The target is ecotin from Thiothrix.

Target sequence: MSALKLMSASFFVAATTAILPITQAASPPAVQPPGPVDMSVTMKPFPKPHPNDNRLVIRLPKRQNEATLLVRVTPGKHTQVDCNTRAYSGELETKTAQGWGYDFYVLRTDGKAMSTMMACPPNSSQMRFVPVTSAQQTLTYNSRMPLVYYVPKGFTVNYEVFVPQHRGTAKPE

Starting binder sequence: GDFLKAIDRLFAPFLSKEKRRRLREVLKDLPPDEQEFLKTMLEAAPPGQRRRVFERFLRGRFKGEYLRFALAILQ

The predicted pose of the binder on its target:
Amino acid sequence: MSALKLMSASFFVAATTAILPITQAASPPAVQPPGPVDMSVTMKPFPKPHPNDNRLVIRLPKRQNEATLLVRVTPGKHTQVDCNTRAYSGELETKTAQGWGYDFYVLRTDGKAMSTMMACPPNSSQMRFVPVTSAQQTLTYNSRMPLVYYVPKGFTVNYEVFVPQHRGTAKPE
Amino acid sequence: GDFLKAIDRLFAPFLSKEKRRRLREVLKDLPPDEQEFLKTMLEAAPPGQRRRVFERFLRGRFKGEYLRFALAILQ
Repeated sequence: MSALKLMSASFFVAATTAILPITQAASPPAVQPPGPVDMSVTMKPFPKPHPNDNRLVIRLPKRQNEATLLVRVTPGKHTQVDCNTRAYSGELETKTAQGWGYDFYVLRTDGKAMSTMMACPPNSSQMRFVPVTSAQQTLTYNSRMPLVYYVPKGFTVNYEVFVPQHRGTAKPE
Repeated sequence: GDFLKAIDRLFAPFLSKEKRRRLREVLKDLPPDEQEFLKTMLEAAPPGQRRRVFERFLRGRFKGEYLRFALAILQ
């Protein structure tokens, strides 16, 4: 936007600077809104969940420079909690869709939350997302393939997308 | 079509023209949904992982002498 304003200044000597077409094509893109979600990849490789589980799917929208992005996925459960810090115990097992060579993830948990033991103010209870912290994973951003999770009913997965803010090079010392 | 051309392009850094031709012969008769899944999976994988991802697919999809021939192409 600001670069376009500079080129659209009222004095069109900038037309001579139109030799800068590479700036228009080569300018690092600003943060762009996410593109559409591609639903075309079949779920056929992934097994049906066991009756006590749900199969949950994350399909990320297309974005520029996906190779620089990370996705942090956190299994958990929305739980009525007081002021104490809580986390469910568990782990995330990686499995491979047999015959297709693509991974999916299975949450193993006994459904029991661990908690601090603080006295809480009256009426401090509220619904919060309580994580299975030990089952958190970080993956590269991939809008082309689904992320597939099997979790016990009542559990879900949340995710966060991370964008680099700064890059540097190490110096010898 | 697009599938076999994509396979050829994806393996050009790793395989000779003759090996890629043989690879296309192994893959030409896959059903369309399998072709699209495999193509997308390989395109999304980092280049250094493509051979391994593809080998895992082959081992689950084919058996016996046909599998042995397909794996030999990747050597």

All structures and binding effects here are model predictions, and experiments might show something different.

After Met41Ile+Ala44Thr+Gly60Leu, the binder is predicted to show a large loss in affinity relative to the starting design. Originally, binder Met41 lies against target Tyr102 and Met145, binder Ala44 against target Arg144, and binder Gly60 just grazes target Gly99. The variant has no reliable bound structure. It adds branched side chains to helices 3 and 4 at once, so no single substitution can take the blame.

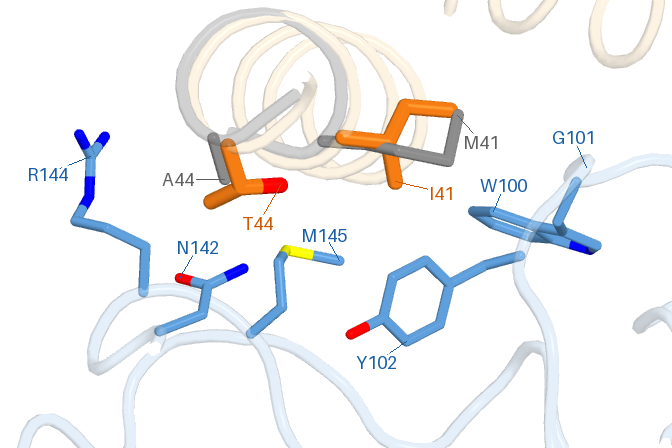
Ala44Thr and Met41Ile overlaid on the earlier pose, with old side chains in gray, new ones in orange and target residues, including Tyr102, Arg144 and Met145, in blue. Each close-up shows one of several predicted models, with close polar atoms joined by dashes; the discussion ignores those that don't recur across predictions.

Phe37His is evaluated for its effect on binding, and the prediction is strongly unfavorable. Phe37, on binder helix 3, nestles among target Val41, Pro45, Trp100, Tyr102 and Met145. With histidine there, the binder cannot be placed with confidence. Histidine keeps a flat ring but is smaller and more polar, and this largely hydrophobic patch probably offers little compensation for stripping water from its nitrogens.

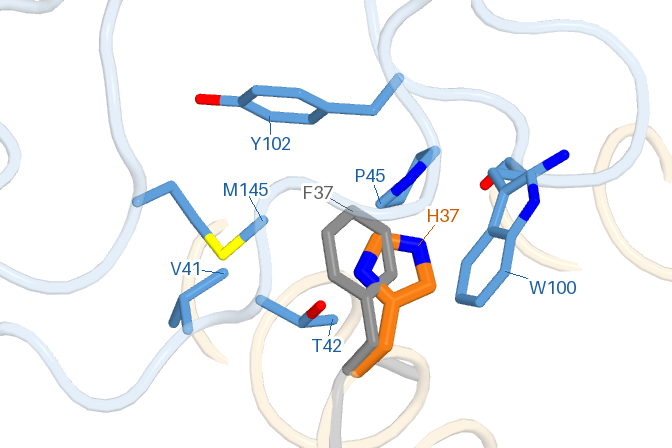
Phe37His overlaid on the earlier pose, among target Val41, Pro45, Trp100, Tyr102 and Met145.

Here is what Phe37Trp+Arg56Asn+Gly60Leu does to this binder: it sharply lowers predicted affinity. No dependable complex emerges. Tryptophan may be too bulky for the space binder Phe37 fills, and leucine may crowd target Gly99. A short, neutral asparagine also cannot keep the salt bridge from binder Arg56 to target Asp103, and may not reach that arginine's hydrogen-bond partner, target Thr96. Any of these could contribute.

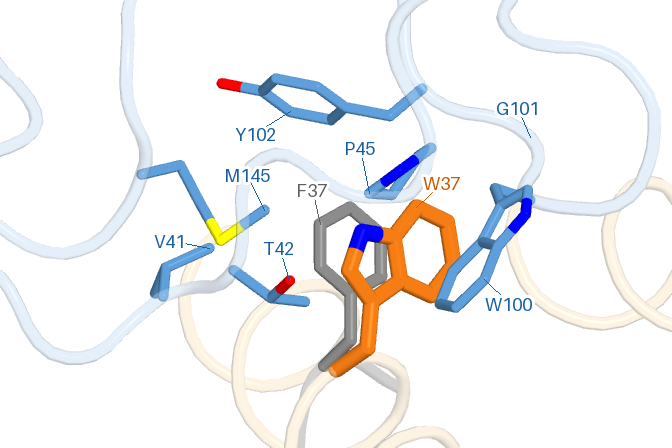
Phe37Trp overlaid on the earlier pose, with target Val41, Pro45, Trp100, Tyr102 and Met145.

As for Ala44Ser, the binder ends up with better predicted binding than the starting design. Serine keeps alanine's contact with target Arg144 and adds a hydrogen bond to target Asn142. The likely benefit is that a hydroxyl reaches a polar partner on this loop while adding very little bulk to helix 3. Ala44Ser is carried forward in the best design so far.

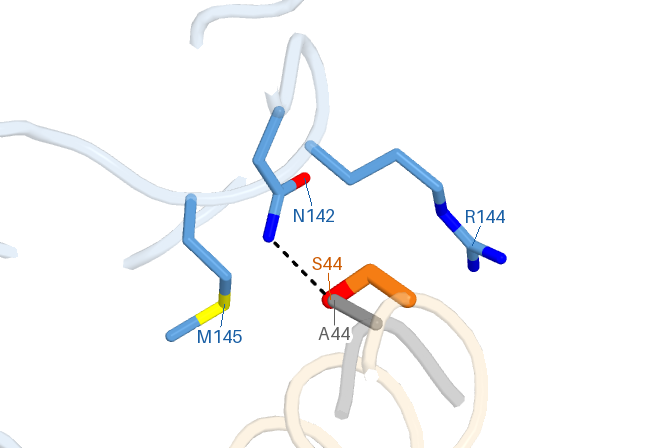
Ala44Ser beside target Asn142, Arg144 and Met145.

Thr40Ile, when placed in the best design so far, leaves predicted binding about where it was. Both side chains rest against target Val41, Arg144 and Met145. Threonine and isoleucine each branch at the beta carbon, which suggests that this helix 3 position contributes through shape, with little need for the hydroxyl and little reward for extra hydrocarbon. The binder keeps Thr40.

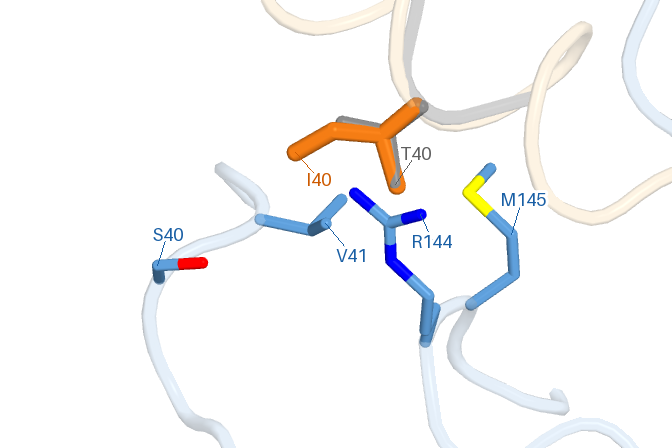
Thr40Ile beside target Val41, Arg144 and Met145.

The interaction between the target and the Ser44Thr variant is predicted to be essentially unaffected. Threonine preserves the hydrogen bond to target Asn142 and the contact with Arg144, and also packs against Asn142. Elsewhere, binder Glu34 gains a salt bridge to target Lys44, and binder Arg56 meets target Gly101. These additions bring no clear advantage, so Ser44 stays, though the site appears to have room for a methyl group.

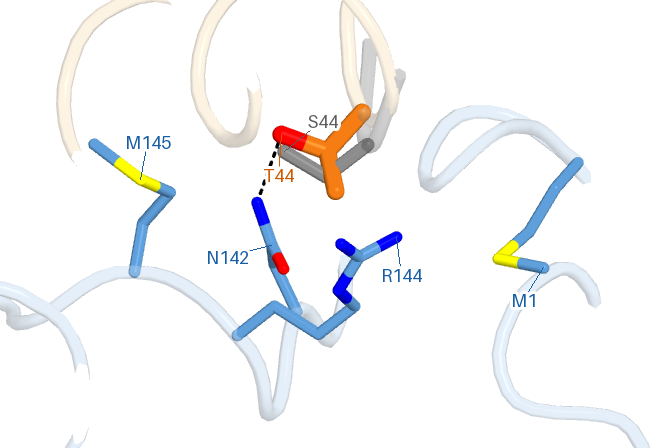
Ser44Thr with target Asn142, Arg144 and Met145.

After Ser44Met, the binder is expected to lose much of its affinity relative to the best design so far. Methionine removes the hydroxyl that bonds to target Asn142 and puts a long side chain beside target Arg144. Since alanine also lacks the hydroxyl yet supports a defined complex, crowding is the more plausible cause, although the variant yields no trustworthy structure in which to check this.

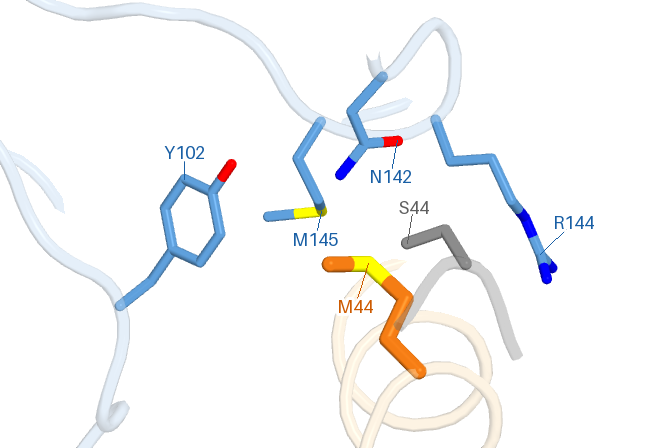
Ser44Met with target Tyr102, Asn142, Arg144 and Met145.

For Phe57Arg, the computed effect on binding is strongly unfavorable. Phe57, on binder helix 4, lies against target Trp100, the same tryptophan that binder Glu34 and Phe37 touch from helix 3. With arginine, the binding arrangement becomes uncertain. A flexible, charged side chain is probably a poor replacement for the rigid nonpolar ring that helps enclose the tryptophan.

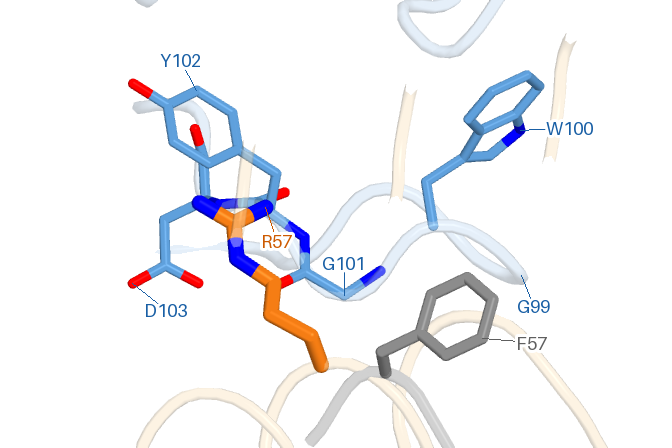
Phe57Arg overlaid on the earlier pose, beside target Gly99 through Asp103.

What Leu4Phe+Met41Gln+Gly60Ser does to this binder is lower its predicted affinity greatly, leaving no well-defined complex. In the best design so far, Leu4 on helix 1 has no persistent target contact, Met41 touches target Tyr102 and Met145, and Gly60 shares a backbone hydrogen bond with target Gly99. Glutamine brings a polar amide into a hydrophobic contact, and phenylalanine could disturb the binder's own fold, but the three effects cannot be separated here.

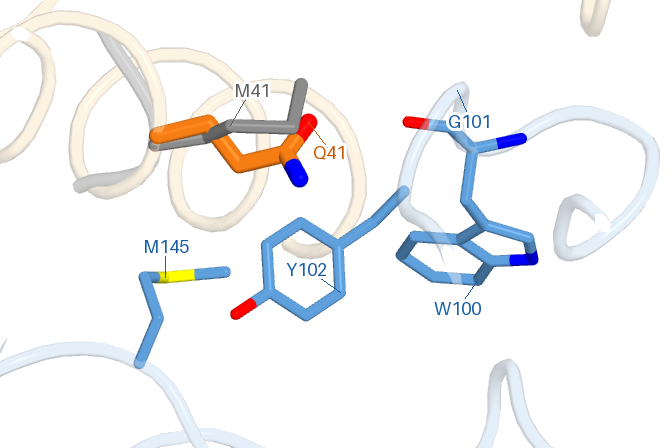
Met41Gln overlaid on the earlier pose, with target Trp100, Gly101, Tyr102 and Met145.

With Glu34Lys+Met41Gln+Gly60Ser, the binder ends up binding far worse in the prediction. Its position on the target is again unresolved. Binder Glu34 normally leans on target Trp100, and reversing its charge could repel the nearby target Lys44. This variant also shares Met41Gln+Gly60Ser with the previous one, which casts suspicion on that pair without distinguishing between its members.

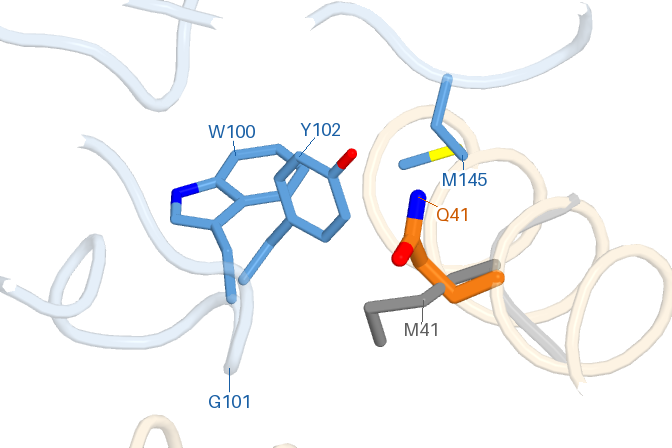
Met41Gln superimposed on the earlier pose, near target Trp100, Gly101, Tyr102 and Met145.

Phe57Val, placed in the best design so far, shifts predicted binding very unfavorably. No convincing bound arrangement remains. Valine is hydrophobic, but its short, branched side chain probably cannot reach across target Trp100 as phenylalanine does, and it is less comfortable in a helix. Nonpolar character alone seems insufficient at this position.

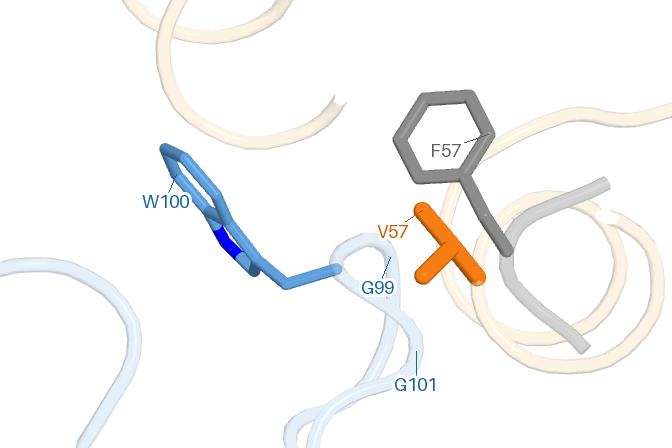
Phe57Val overlaid on the earlier pose, beside target Gly99, Trp100 and Gly101.

The interaction between the target and the Ser44Asp variant is predicted to suffer severely. An acid beside target Arg144 might seem to offer a salt bridge, yet the binder no longer docks reliably. Unlike serine, aspartate cannot donate a side-chain hydrogen bond to target Asn142, and its larger, charged group may be costly to bury here without a well-aligned partner.

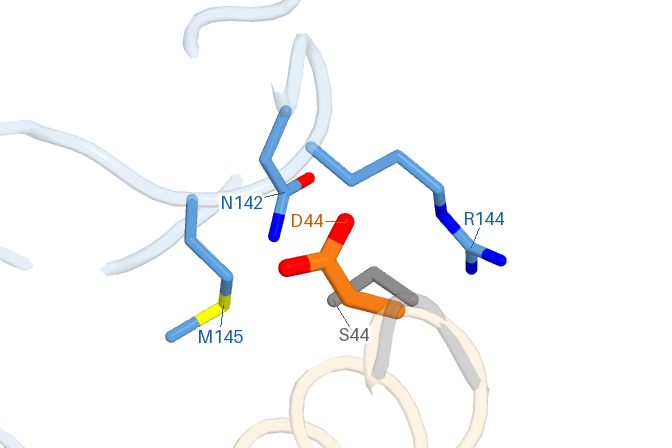
Ser44Asp overlaid on the earlier pose, with target Asn142, Arg144 and Met145.

After Gly60Ser, the binder shows a large predicted gain in affinity over the best design so far. Serine keeps glycine's backbone hydrogen bond with target Gly99 and adds hydrogen bonds to the backbone of target Trp100 and Gly101. Binder Arg61 now touches target Gly99, while binder Arg56 meets target Gly101 and gives up its bond to Thr96. The small hydroxyl seems to fasten helix 4 to this glycine-rich stretch, where the target's backbone is accessible.

Gly60Ser is carried forward alongside Ala44Ser. Its effect alone makes Met41Gln the likelier liability in the two earlier combinations, though that substitution is not tested by itself.

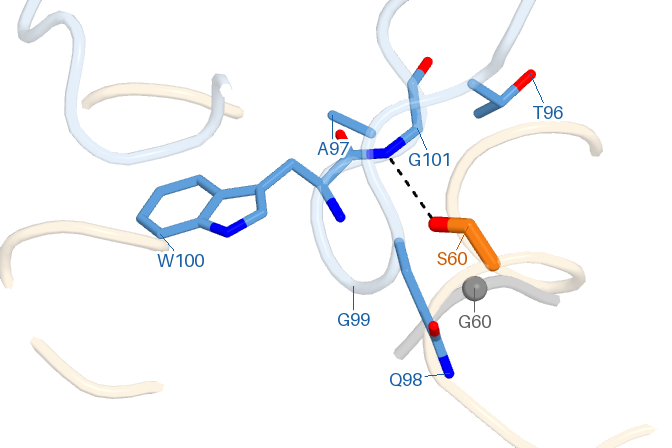
Gly60Ser beside target Thr96 through Gly101.

Phe57Asn is assessed in this new background, and the predicted effect on binding is strongly unfavorable. A small polar amide replaces the ring that rests on target Trp100, and the complex loses its definition even with binder Ser60 present. Taken with the arginine and valine variants, this suggests that position 57 needs both size and a hydrophobic surface.

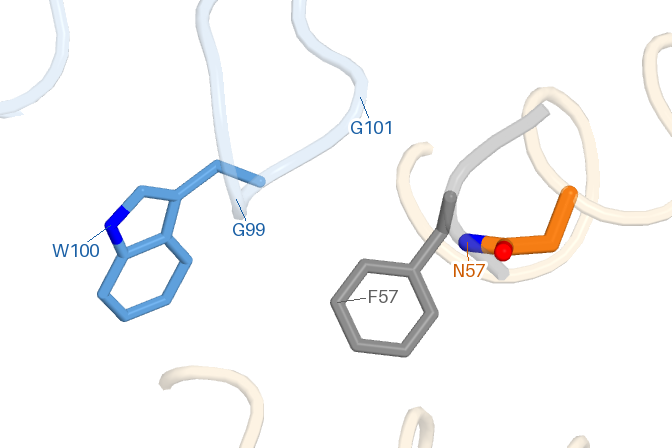
Phe57Asn beside target Gly99, Trp100 and Gly101.

Here is what Glu34Pro+Phe54Met+Tyr66Glu does to the binder: it raises predicted affinity. Pro34 touches target Trp100, as glutamate did. Binder Asp33 gains packing against target Lys44 and Trp100, and binder Arg56 recovers its hydrogen bond to target Thr96, while binder Met41 and Arg56 lose contact with target Gly101.

Proline near the start of helix 3 may stiffen the backbone while offering a nonpolar ring to the tryptophan. Binder positions 54 and 66, on helices 4 and 5, have no lasting target contact before or after, but could act through the fold. The credit belongs to the set, and all three are carried forward.

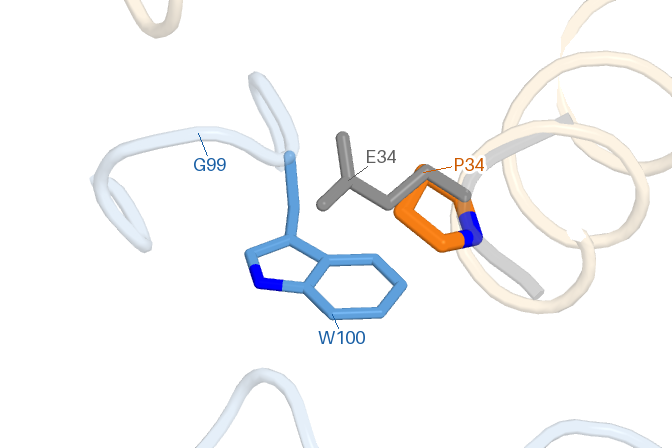
Glu34Pro beside target Gly99 and Trp100.

As for Ser44Val, the binder is predicted to bind worse than the best design so far. Valine fits against target Asn142 and Arg144, but the hydrogen bond to Asn142 is gone. Threonine has nearly the same shape and matches serine in an earlier background, so the missing hydroxyl is the likely cause. Ser44 stays.

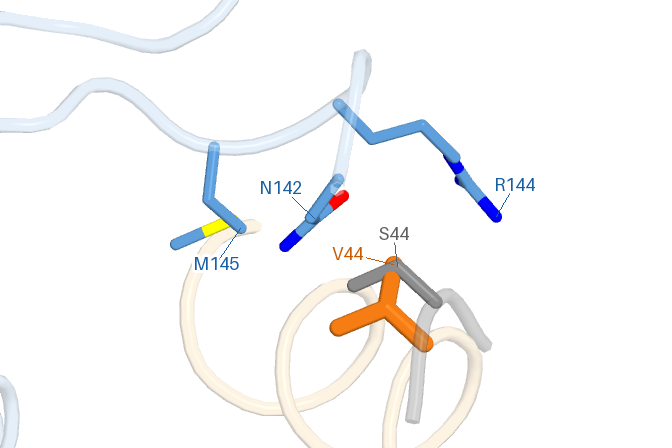
Ser44Val with target Asn142, Arg144 and Met145.

Phe37Leu, when introduced into the best design so far, shifts modelled binding unfavorably. Leucine still touches target Val41, Pro45, Trp100 and Met145 but no longer reaches Tyr102. Nearby contacts rearrange too: among other changes, binder Met41 and Arg56 regain target Gly101, and Arg56 loses its bond to target Thr96. Leucine appears hydrophobic enough to preserve the complex, but fills this patch less completely than phenylalanine. Phe37 stays.

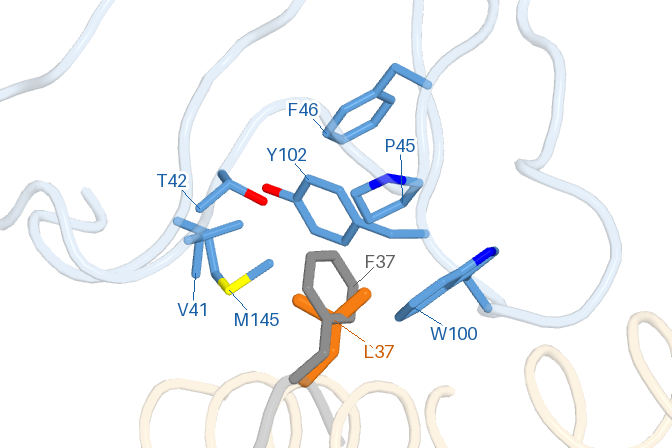
Phe37Leu among target Val41, Pro45, Trp100, Tyr102 and Met145.

The best design overall carries Glu34Pro+Ala44Ser+Phe54Met+Gly60Ser+Tyr66Glu. It is predicted to bind far better than the starting design, with a confidently modelled interface.

Final binder sequence: GDFLKAIDRLFAPFLSKEKRRRLREVLKDLPPDPQEFLKTMLESAPPGQRRRVMERFLRSRFKGEELRFALAILQ

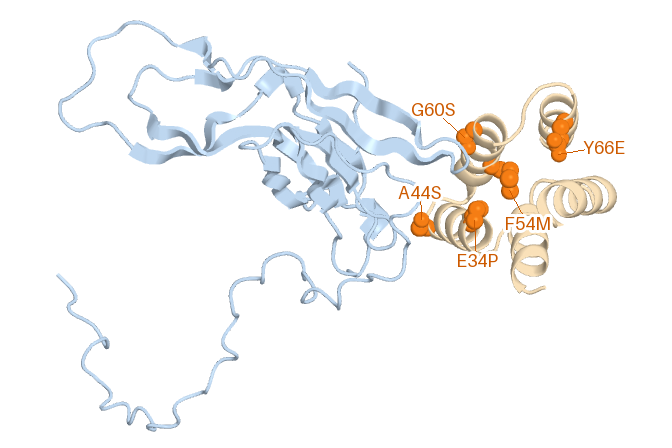
The whole final complex, with the target in pale blue, the binder in pale orange and side chains that differ from the start as orange spheres.

The predictions favor a binder that presents hydrophobic side chains from helices 3 and 4 to target Trp100, Tyr102 and Met145. Phenylalanine is the best residue tried at binder positions 37 and 57. Methionine is the prudent choice at 41, although that evidence comes only from combined substitutions, and position 40 accepts threonine or isoleucine. Binder Pro34 is supported as part of a set with Met54 and Glu66.

Beside this hydrophobic center, the predictions favor small hydroxyl side chains: serine at binder position 60 for the backbone of target Gly99 through Gly101, and serine or threonine at 44 for target Asn142. The final model also retains salt bridges from binder Asp33, Glu43 and Arg56 to target Lys44, Arg144 and Asp103, respectively, though none is tested in isolation. The predictions argue against smaller or more polar residues at binder positions 37 and 57, and against a long side chain, an acid or loss of the hydroxyl at 44. Tryptophan at 37 and leucine at 60 also warrant caution, since they appear only in combinations predicted to bind far worse.